Nanobody substitutions against a Leptolyngbya PqqD family protein

The target was a PqqD family protein from Leptolyngbya, possibly a single domain of it. The site comprised strand residues between Leu26 and Ser46, together with loop residues Thr32 and Ile39.

Target sequence: MLKHPQITLTDSLLNQQKYQIADDVLYRQVDTEAILLSISGGAYYSLNETSIYIWDALKNQQPLASAVDRILDEYDVERTQVLTDLQQVLQDLSAYGLISPVNLE

Starting nanobody: QVQLQESGGGLVQAGGSLRLSCKASGITVSDYLMTWYRQAPGKERELVALIYGDYPPLTVDSVKGRFTISRDNVQNTVYLEMNNLKPEDTAVYYCNAWHVETGDDYWGQGTQVTVSS

Co-folded model of the target and the binder:
Amino acid sequence: MLKHPQITLTDSLLNQQKYQIADDVLYRQVDTEAILLSISGGAYYSLNETSIYIWDALKNQQPLASAVDRILDEYDVERTQVLTDLQQVLQDLSAYGLISPVNLE
Amino acid sequence: QVQLQESGGGLVQAGGSLRLSCKASGITVSDYLMTWYRQAPGKERELVALIYGDYPPLTVDSVKGRFTISRDNVQNTVYLEMNNLKPEDTAVYYCNAWHVETGDDYWGQGTQVTVSS
Repeated sequence: MLKHPQITLTDSLLNQQKYQIADDVLYRQVDTEAILLSISGGAYYSLNETSIYIWDALKNQQPLASAVDRILDEYDVERTQVLTDLQQVLQDLSAYGLISPVNLE
Repeated sequence: QVQLQESGGGLVQAGGSLRLSCKASGITVSDYLMTWYRQAPGKERELVALIYGDYPPLTVDSVKGRFTISRDNVQNTVYLEMNNLKPEDTAVYYCNAWHVETGDDYWGQGTQVTVSS
């Protein structure tokens, strides 16, 4: 029995949009927190515990839905909150020039 | 031999100020990503601030506007200016030096900051 047969807009973005990581992005994790630094772009960004899963999926070219599933398996949080946080992380990473959408051409 | 020595911690009342220092020997601080971390009892280390090359320094949201990281290349020292301190800032503060090319990773022994209400 399906609870939600309709895919949300955020779920659609997870399955359709691909991203590439900018050149020379450095990743440093201490305990559960990580720092991203773009040497060439002069940008930096702090990742929290759950956004590390998002970065890992981007780095390994895995579907972002897999990062969402891992977060839901590891943490007691609502799926809608995870998707909202994911969208914010992607917006931040794009705004800092740490990721960019993959060209469709 | 590489050493990072933190100093300047202590007991201070809420609203007060402290300046932490991290004096380095055996490395040149301007060649490293220099970071302050803090660890409250029973918690993991958390990022506070970092400085690298000529890039603008970073401070985390919980201390933005209150803490400032800076670097003095002549004295080979990194500072953390802490203003308007709150009890939740109580922690051991650690200096870290990380070389982005080699992965070399050095930690200080930490300095205790205790903020009383």

Residues are numbered sequentially along each chain, not by an antibody scheme. Every structure and outcome here was computed rather than measured.

In the starting model, the nanobody's CDR3 lay against target Leu26 and Arg28, and its CDR2 covered target Ile35, Leu37, Ile39, Gly42 and Tyr44. Its framework met the target from Val30 to Ile35. Each variant carried substitutions in the nanobody and was compared with the baseline, the best design up to that point.

1. Trp98Arg and Asp105Gln, both in CDR3, sent computed binding sharply down. In the baseline, Trp98 packed against target Arg28 while Asp105 formed a salt bridge to it. The variant could not be placed reliably on the target. Trading an aromatic ring for a positive charge while removing the acid plausibly made the loop inhospitable to an arginine, although the two effects were not separated.

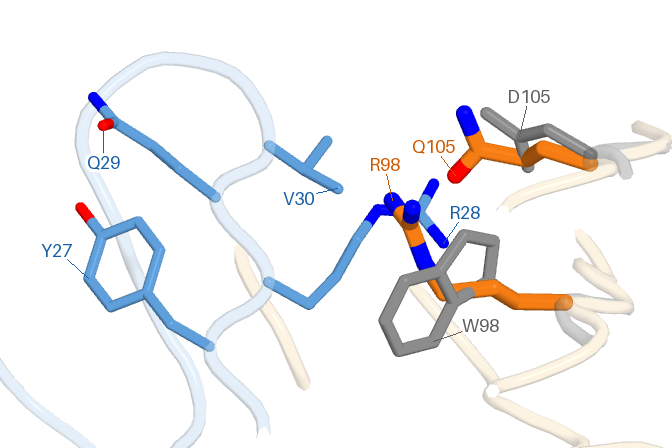
Trp98Arg and Asp105Gln laid onto the earlier pose near target Arg28 and Val30, with old side chains gray, new ones orange and target residues blue. The close-ups each come from a single predicted structure, whose polar contacts are dashed; the text goes by what most predictions agree on, which may be fewer bonds.

2. The CDR3 pair Trp98Leu and Asp105Ala was predicted to destabilize the complex. Again no dependable pose emerged. No positive charge had been added this time, so repulsion could not be the whole story. Leucine lacks the broad face that tryptophan offered target Arg28, and alanine cannot form a salt bridge; either loss may have mattered.

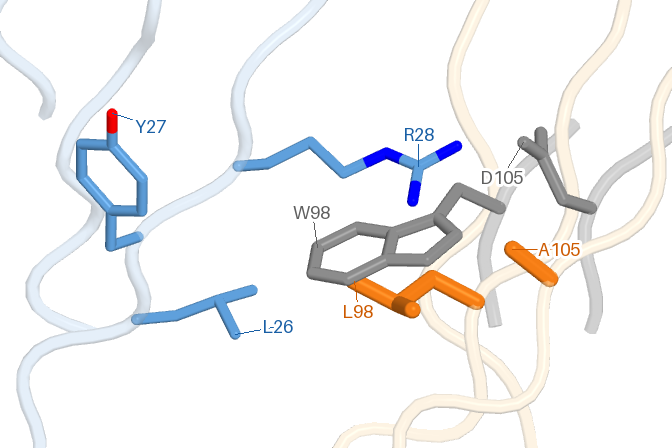
Trp98Leu and Asp105Ala with target Leu26, Tyr27 and Arg28.

3. Tyr52Leu in CDR2 left computed binding essentially unchanged. The tyrosine had rested on target Leu37 and Ile39, whereas the leucine only grazed target Tyr44. Nanobody Leu33 picked up a contact with Leu37, which may have compensated. The baseline kept its tyrosine.

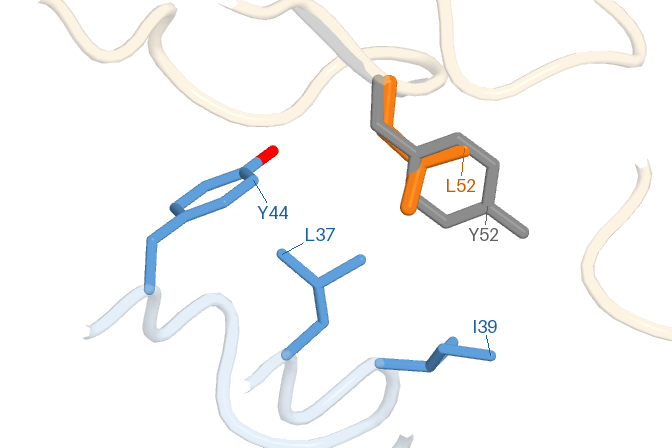
Tyr52Leu with target Leu37, Ile39 and Tyr44.

4. Leu50Lys in CDR2 with Trp98Asp in CDR3 was strongly disfavored by the calculation. Leu50 had packed against target Ile35 and Trp98 against target Arg28, and with both replaced the binding mode became uncertain. A lysine is generally costly to bury against isoleucine, but this pair could not apportion the loss.

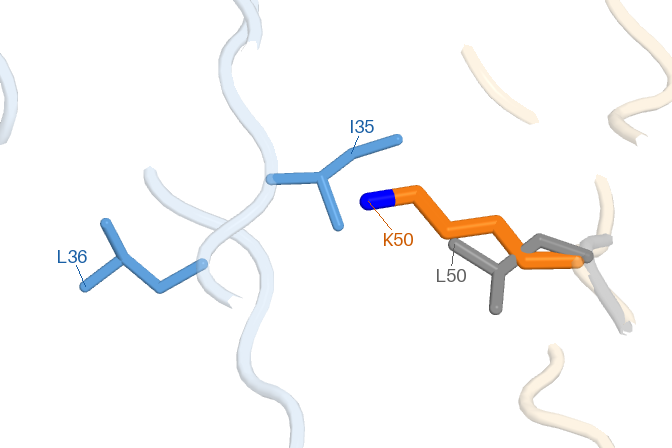
Leu50Lys laid onto the earlier pose, with target Ile35 and Leu36.

5. With Asn96Gly and Asp105Ser in CDR3, affinity was expected to fall. Asn96 had only brushed target Arg28, and the glycine made no persistent contact. Ser105 remained marginally in touch with the arginine, but a short, neutral hydroxyl side chain could not reproduce the aspartate's salt bridge.

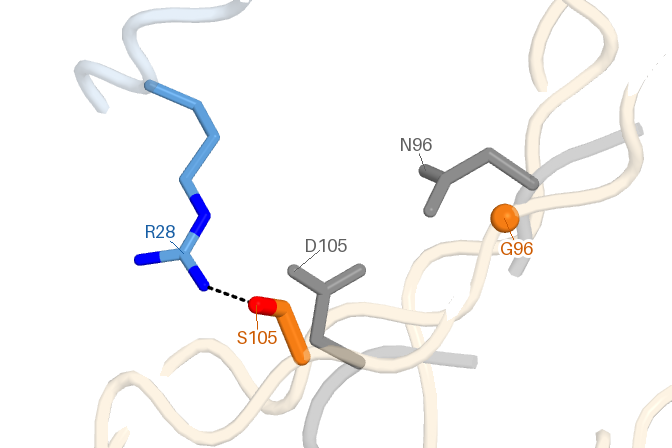
Asp105Ser and Asn96Gly with target Arg28.

6. Trp98Glu alone was predicted to destabilize the complex severely. An acid beside target Arg28 might look complementary, yet the model no longer settled on a credible pose. Asp105 was still present, so the loss traced to position 98. Tryptophan's ring can support an arginine's aliphatic stem and flat guanidinium group, and that surface was probably worth more than another negative charge.

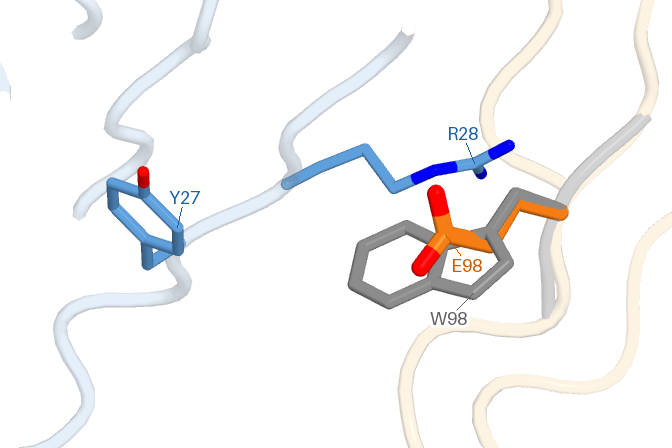
Trp98Glu laid onto the earlier pose, with target Tyr27 and Arg28.

7. Computed binding also dropped steeply with Trp98Asp alone. The shorter acid likewise removed the ring from target Arg28 and left the nanobody without a well-defined placement. This substitution was therefore sufficient for a loss like that of variant 4, leaving the effect of Leu50Lys unknown.

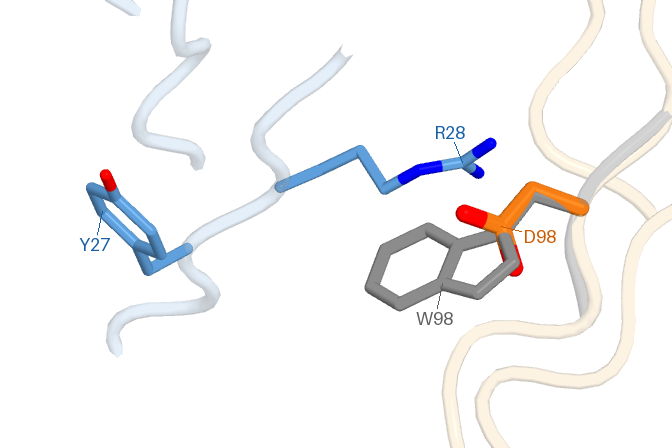
Trp98Asp laid onto the earlier pose, with target Tyr27 and Arg28.

8. Asn96Gly on its own made little difference to predicted affinity. The faint contact with target Arg28 disappeared, while nanobody Trp98 gained packing against target Leu26. Since the glycine was tolerated, the loss in variant 5 most likely came from Asp105Ser and the missing salt bridge. The baseline stayed as it was.

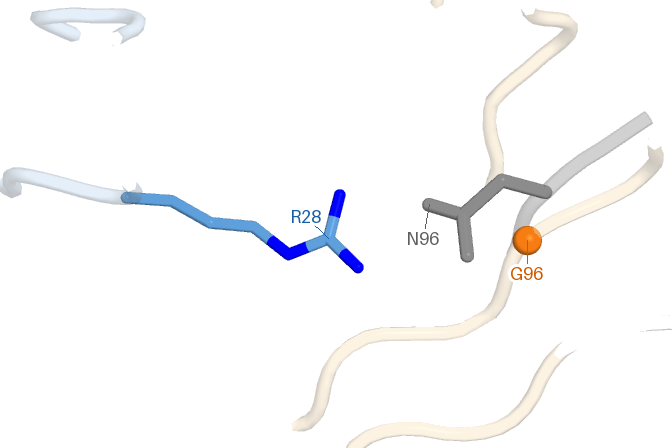
Asn96Gly with target Arg28.

9. The calculation neither favored nor disfavored Asn96Ser. The serine formed a hydrogen bond to target Arg28, which the asparagine had scarcely reached. With asparagine, glycine and serine all faring alike, position 96 appeared permissive, and the extra bond brought no evident benefit. The serine was not retained.

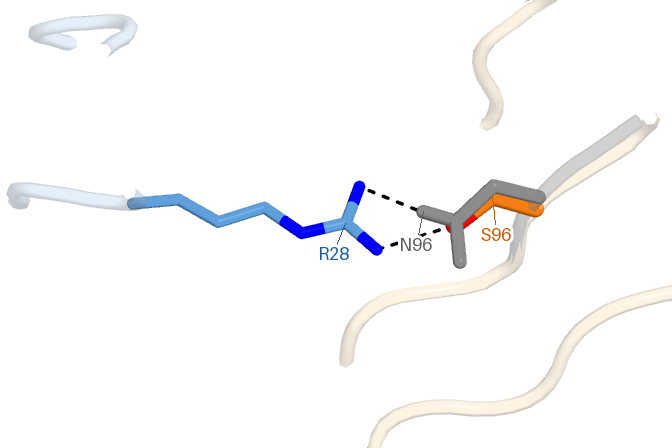
Asn96Ser with target Arg28.

10. Leu33Ala in CDR1 left the predicted stability of the complex about where it was. The leucine had made only glancing contact with target Leu37, and the alanine had no lasting partner. Elsewhere, nanobody Tyr55 met target Ser40 and nanobody Trp98 met target Leu26. Leu33 seemed peripheral in this baseline, but it stayed.

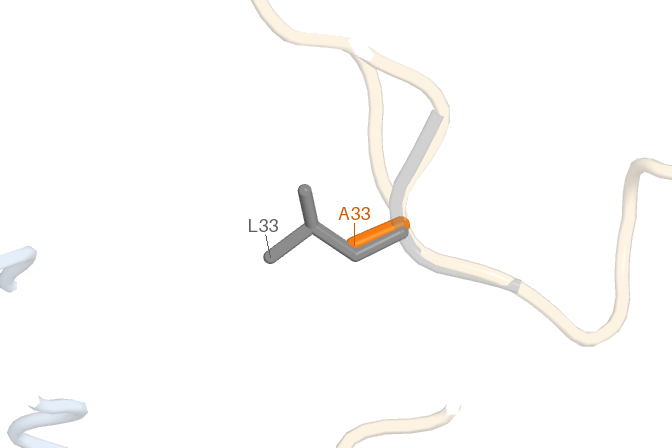
Leu33Ala, with the old nanobody laid onto the new pose and no target residue close enough to draw.

11. Leu58Glu in CDR2 and His99Asp in CDR3 together raised computed binding. Glu58 lay against target Tyr44 as the leucine had, presumably using its methylene groups, and neither residue at position 99 engaged the target consistently. The pair made the nanobody more acidic, which could have altered long-range electrostatics, but the contacts at these positions did not explain the gain or assign it to either substitution. Both entered the baseline.

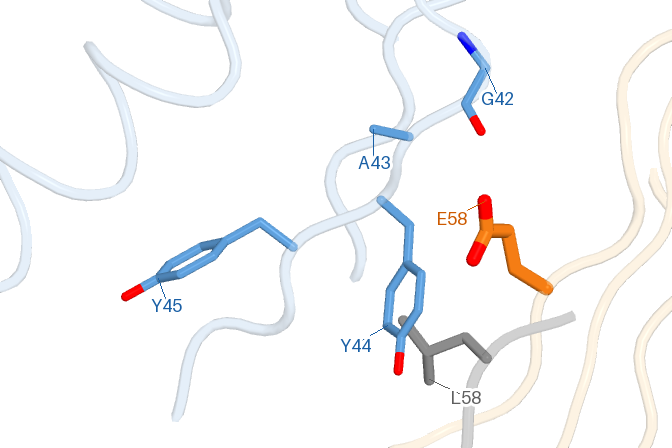
Leu58Glu with target Gly42, Ala43, Tyr44 and Tyr45.

12. Tyr52Thr in CDR2 combined with Asp105Phe in CDR3 was expected to reduce affinity greatly. Tyr52 had covered target Leu37 and Ile39, while Asp105 both packed against target Arg28 and paired with its charge. No trustworthy pose remained. The variant had shortened one side chain and swapped the acid for a bulky neutral ring, disturbing separate parts of the interface at once.

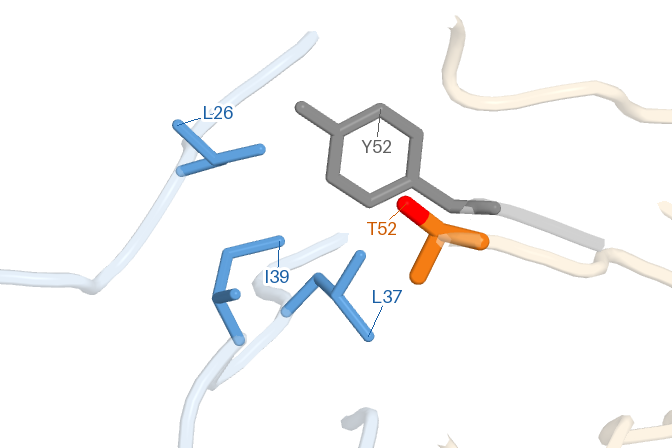
Tyr52Thr with target Leu26, Leu37 and Ile39.

13. Computed binding held roughly steady with Thr59Asn in CDR2. In the baseline, Thr59 made a backbone hydrogen bond with target Tyr44, whereas the asparagine kept no regular contact. Nanobody Glu44 also lost its hydrogen bonding to target Thr32. These polar contacts appeared dispensable, and the substitution was not carried forward.

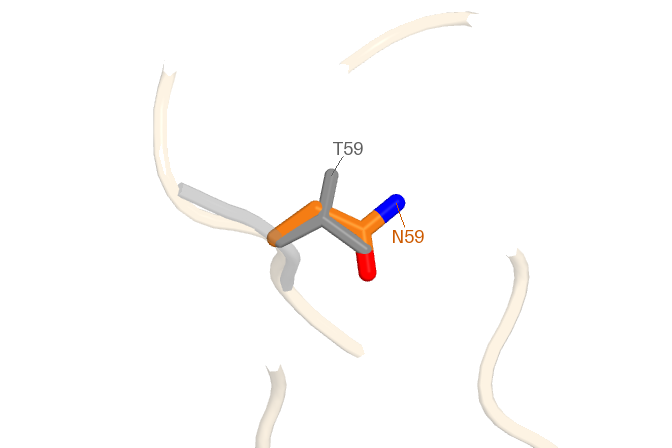
Thr59Asn, with the old nanobody laid onto the new pose and no target residue near enough to show.

14. Gly103Leu in CDR3 was predicted to stabilize the complex. Neither glycine nor leucine made sustained contact with the target. The gains appeared in CDR2, where Tyr52 and Tyr55 now packed against target Tyr44 and Tyr52 added a backbone hydrogen bond to it. Meanwhile, nanobody Glu44 lost its hydrogen bonding to target Thr32. Replacing a flexible glycine may have restricted CDR3 and adjusted how the nanobody sat, an indirect effect that remains an inference. Leu103 joined the baseline.

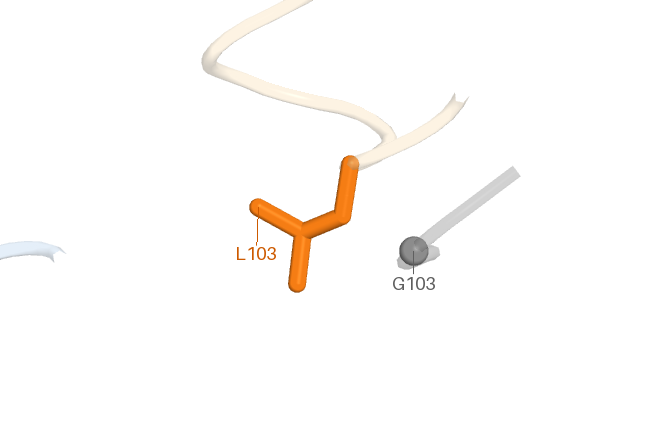
Gly103Leu, with no target residue close enough to draw.

15. Val100Phe in CDR3 was heavily disfavored by the calculation. The phenylalanine kept the valine's contact with target Leu26 and reached target Ile39 as well. However, nanobody Leu50 left target Ile35, and nanobody Tyr52 lost both its packing on target Leu37 and its backbone hydrogen bond with target Tyr44. Hydrogen bonds from nanobody Glu44 to target Thr32 and from nanobody Thr59 to target Tyr44 returned without making up the difference. The larger ring probably pried CDR2 away from its hydrophobic patch.

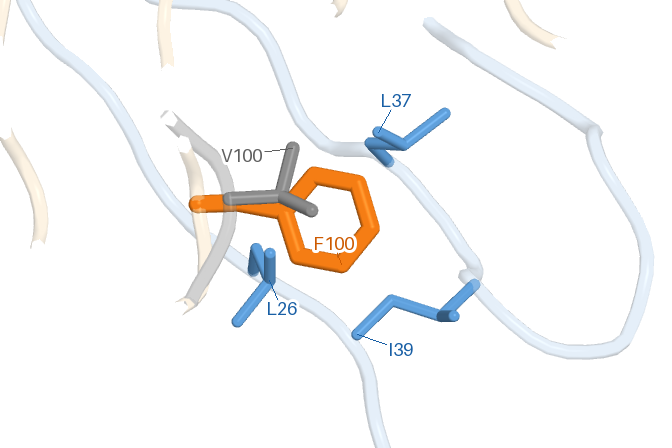
Val100Phe with target Leu26, Leu37 and Ile39.

16. Computed binding went down with Leu33Ile in CDR1 and Tyr52Thr in CDR2. Position 33 shifted from target Ile35 to target Leu37. Thr52 gave up all of the tyrosine's steady contacts with target Leu37, Ile39 and Tyr44. Nanobody Leu50 lost target Ile35, and nanobody Tyr55 and Pro56 lost their interactions with target Tyr44. Tyr55 turned to target Ile39 and Ser40, and nanobody Leu47 reached Tyr44 instead. Threonine may have been too small and polar where leucine had earlier sufficed, but it was never tested alone.

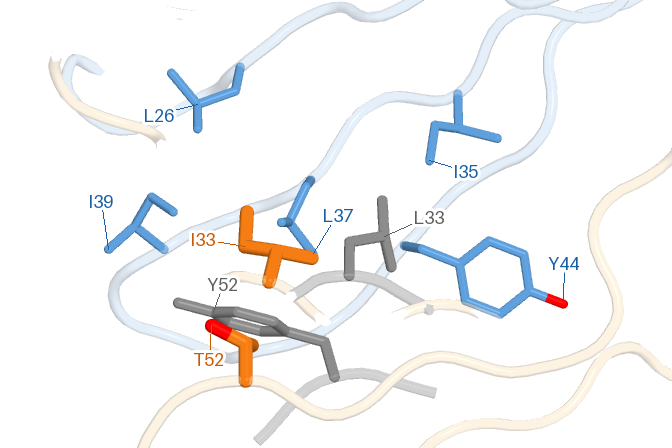
Tyr52Thr and Leu33Ile with target Leu26, Ile35, Leu37, Ile39 and Tyr44.

17. Tyr55Met in CDR2 was expected to enhance affinity. The tyrosine had hydrogen-bonded to the backbone of target Ile39 and lain against target Gly42 and Tyr44. Methionine surrendered that bond, kept the packing and extended it to target Leu37 and Ala43. Its flexible, nonpolar chain probably fitted this surface more closely than a rigid ring could. It was carried forward.

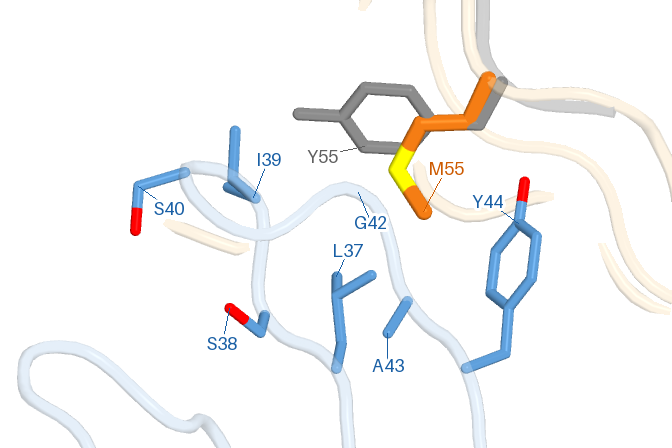
Tyr55Met with target Leu37, Ile39, Gly42, Ala43 and Tyr44.

The best design overall was variant 17, carrying Tyr55Met, Leu58Glu, His99Asp and Gly103Leu. Its predicted binding was far stronger than that of the starting nanobody, and its interface was modelled with confidence.

Final nanobody: QVQLQESGGGLVQAGGSLRLSCKASGITVSDYLMTWYRQAPGKERELVALIYGDMPPETVDSVKGRFTISRDNVQNTVYLEMNNLKPEDTAVYYCNAWDVETLDDYWGQGTQVTVSS

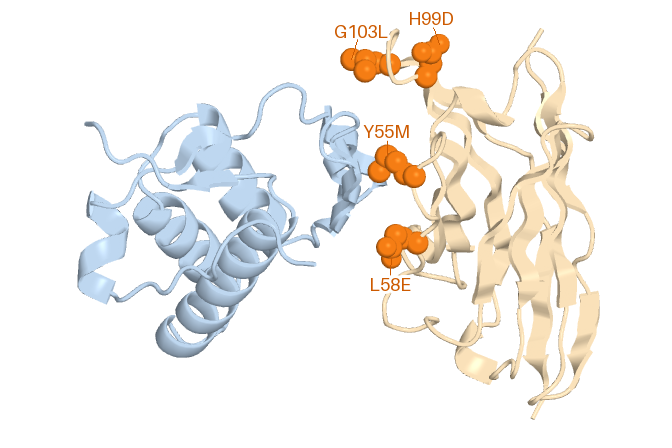
The whole final complex, with the target pale blue, the nanobody pale orange and side chains that differ from the start shown as orange spheres.

The predictions favored a binder that met target Arg28 with both an aromatic face and an acid, here Trp98 and Asp105. Acids at position 98 were strongly disfavored, and every variant lacking Asp105 lost computed binding, though always alongside another substitution. Next to target Leu26, position 100 was better served by compact valine than by phenylalanine, while position 96 accepted several small residues.

On the patch formed by target Ile35, Leu37, Ile39 and Gly42 to Tyr44, the calculation favored close, largely nonpolar packing from nanobody Leu50, Tyr52 and Met55. Position 52 tolerated leucine in the starting design, but both pairs containing threonine there were disfavored. Glu58 with Asp99, and Leu103, were favored for reasons their own contacts did not reveal. Framework residues Tyr37, Glu44, Arg45, Leu47 and Trp107 covered target Val30, Asp31, Glu33 and Ile35, including a salt bridge from Arg45 to Asp31, but were never varied. Overall, the predictions argued against stripping Arg28 of its partners, adding bulk that displaces CDR2, or trading hydrophobic packing for peripheral hydrogen bonds.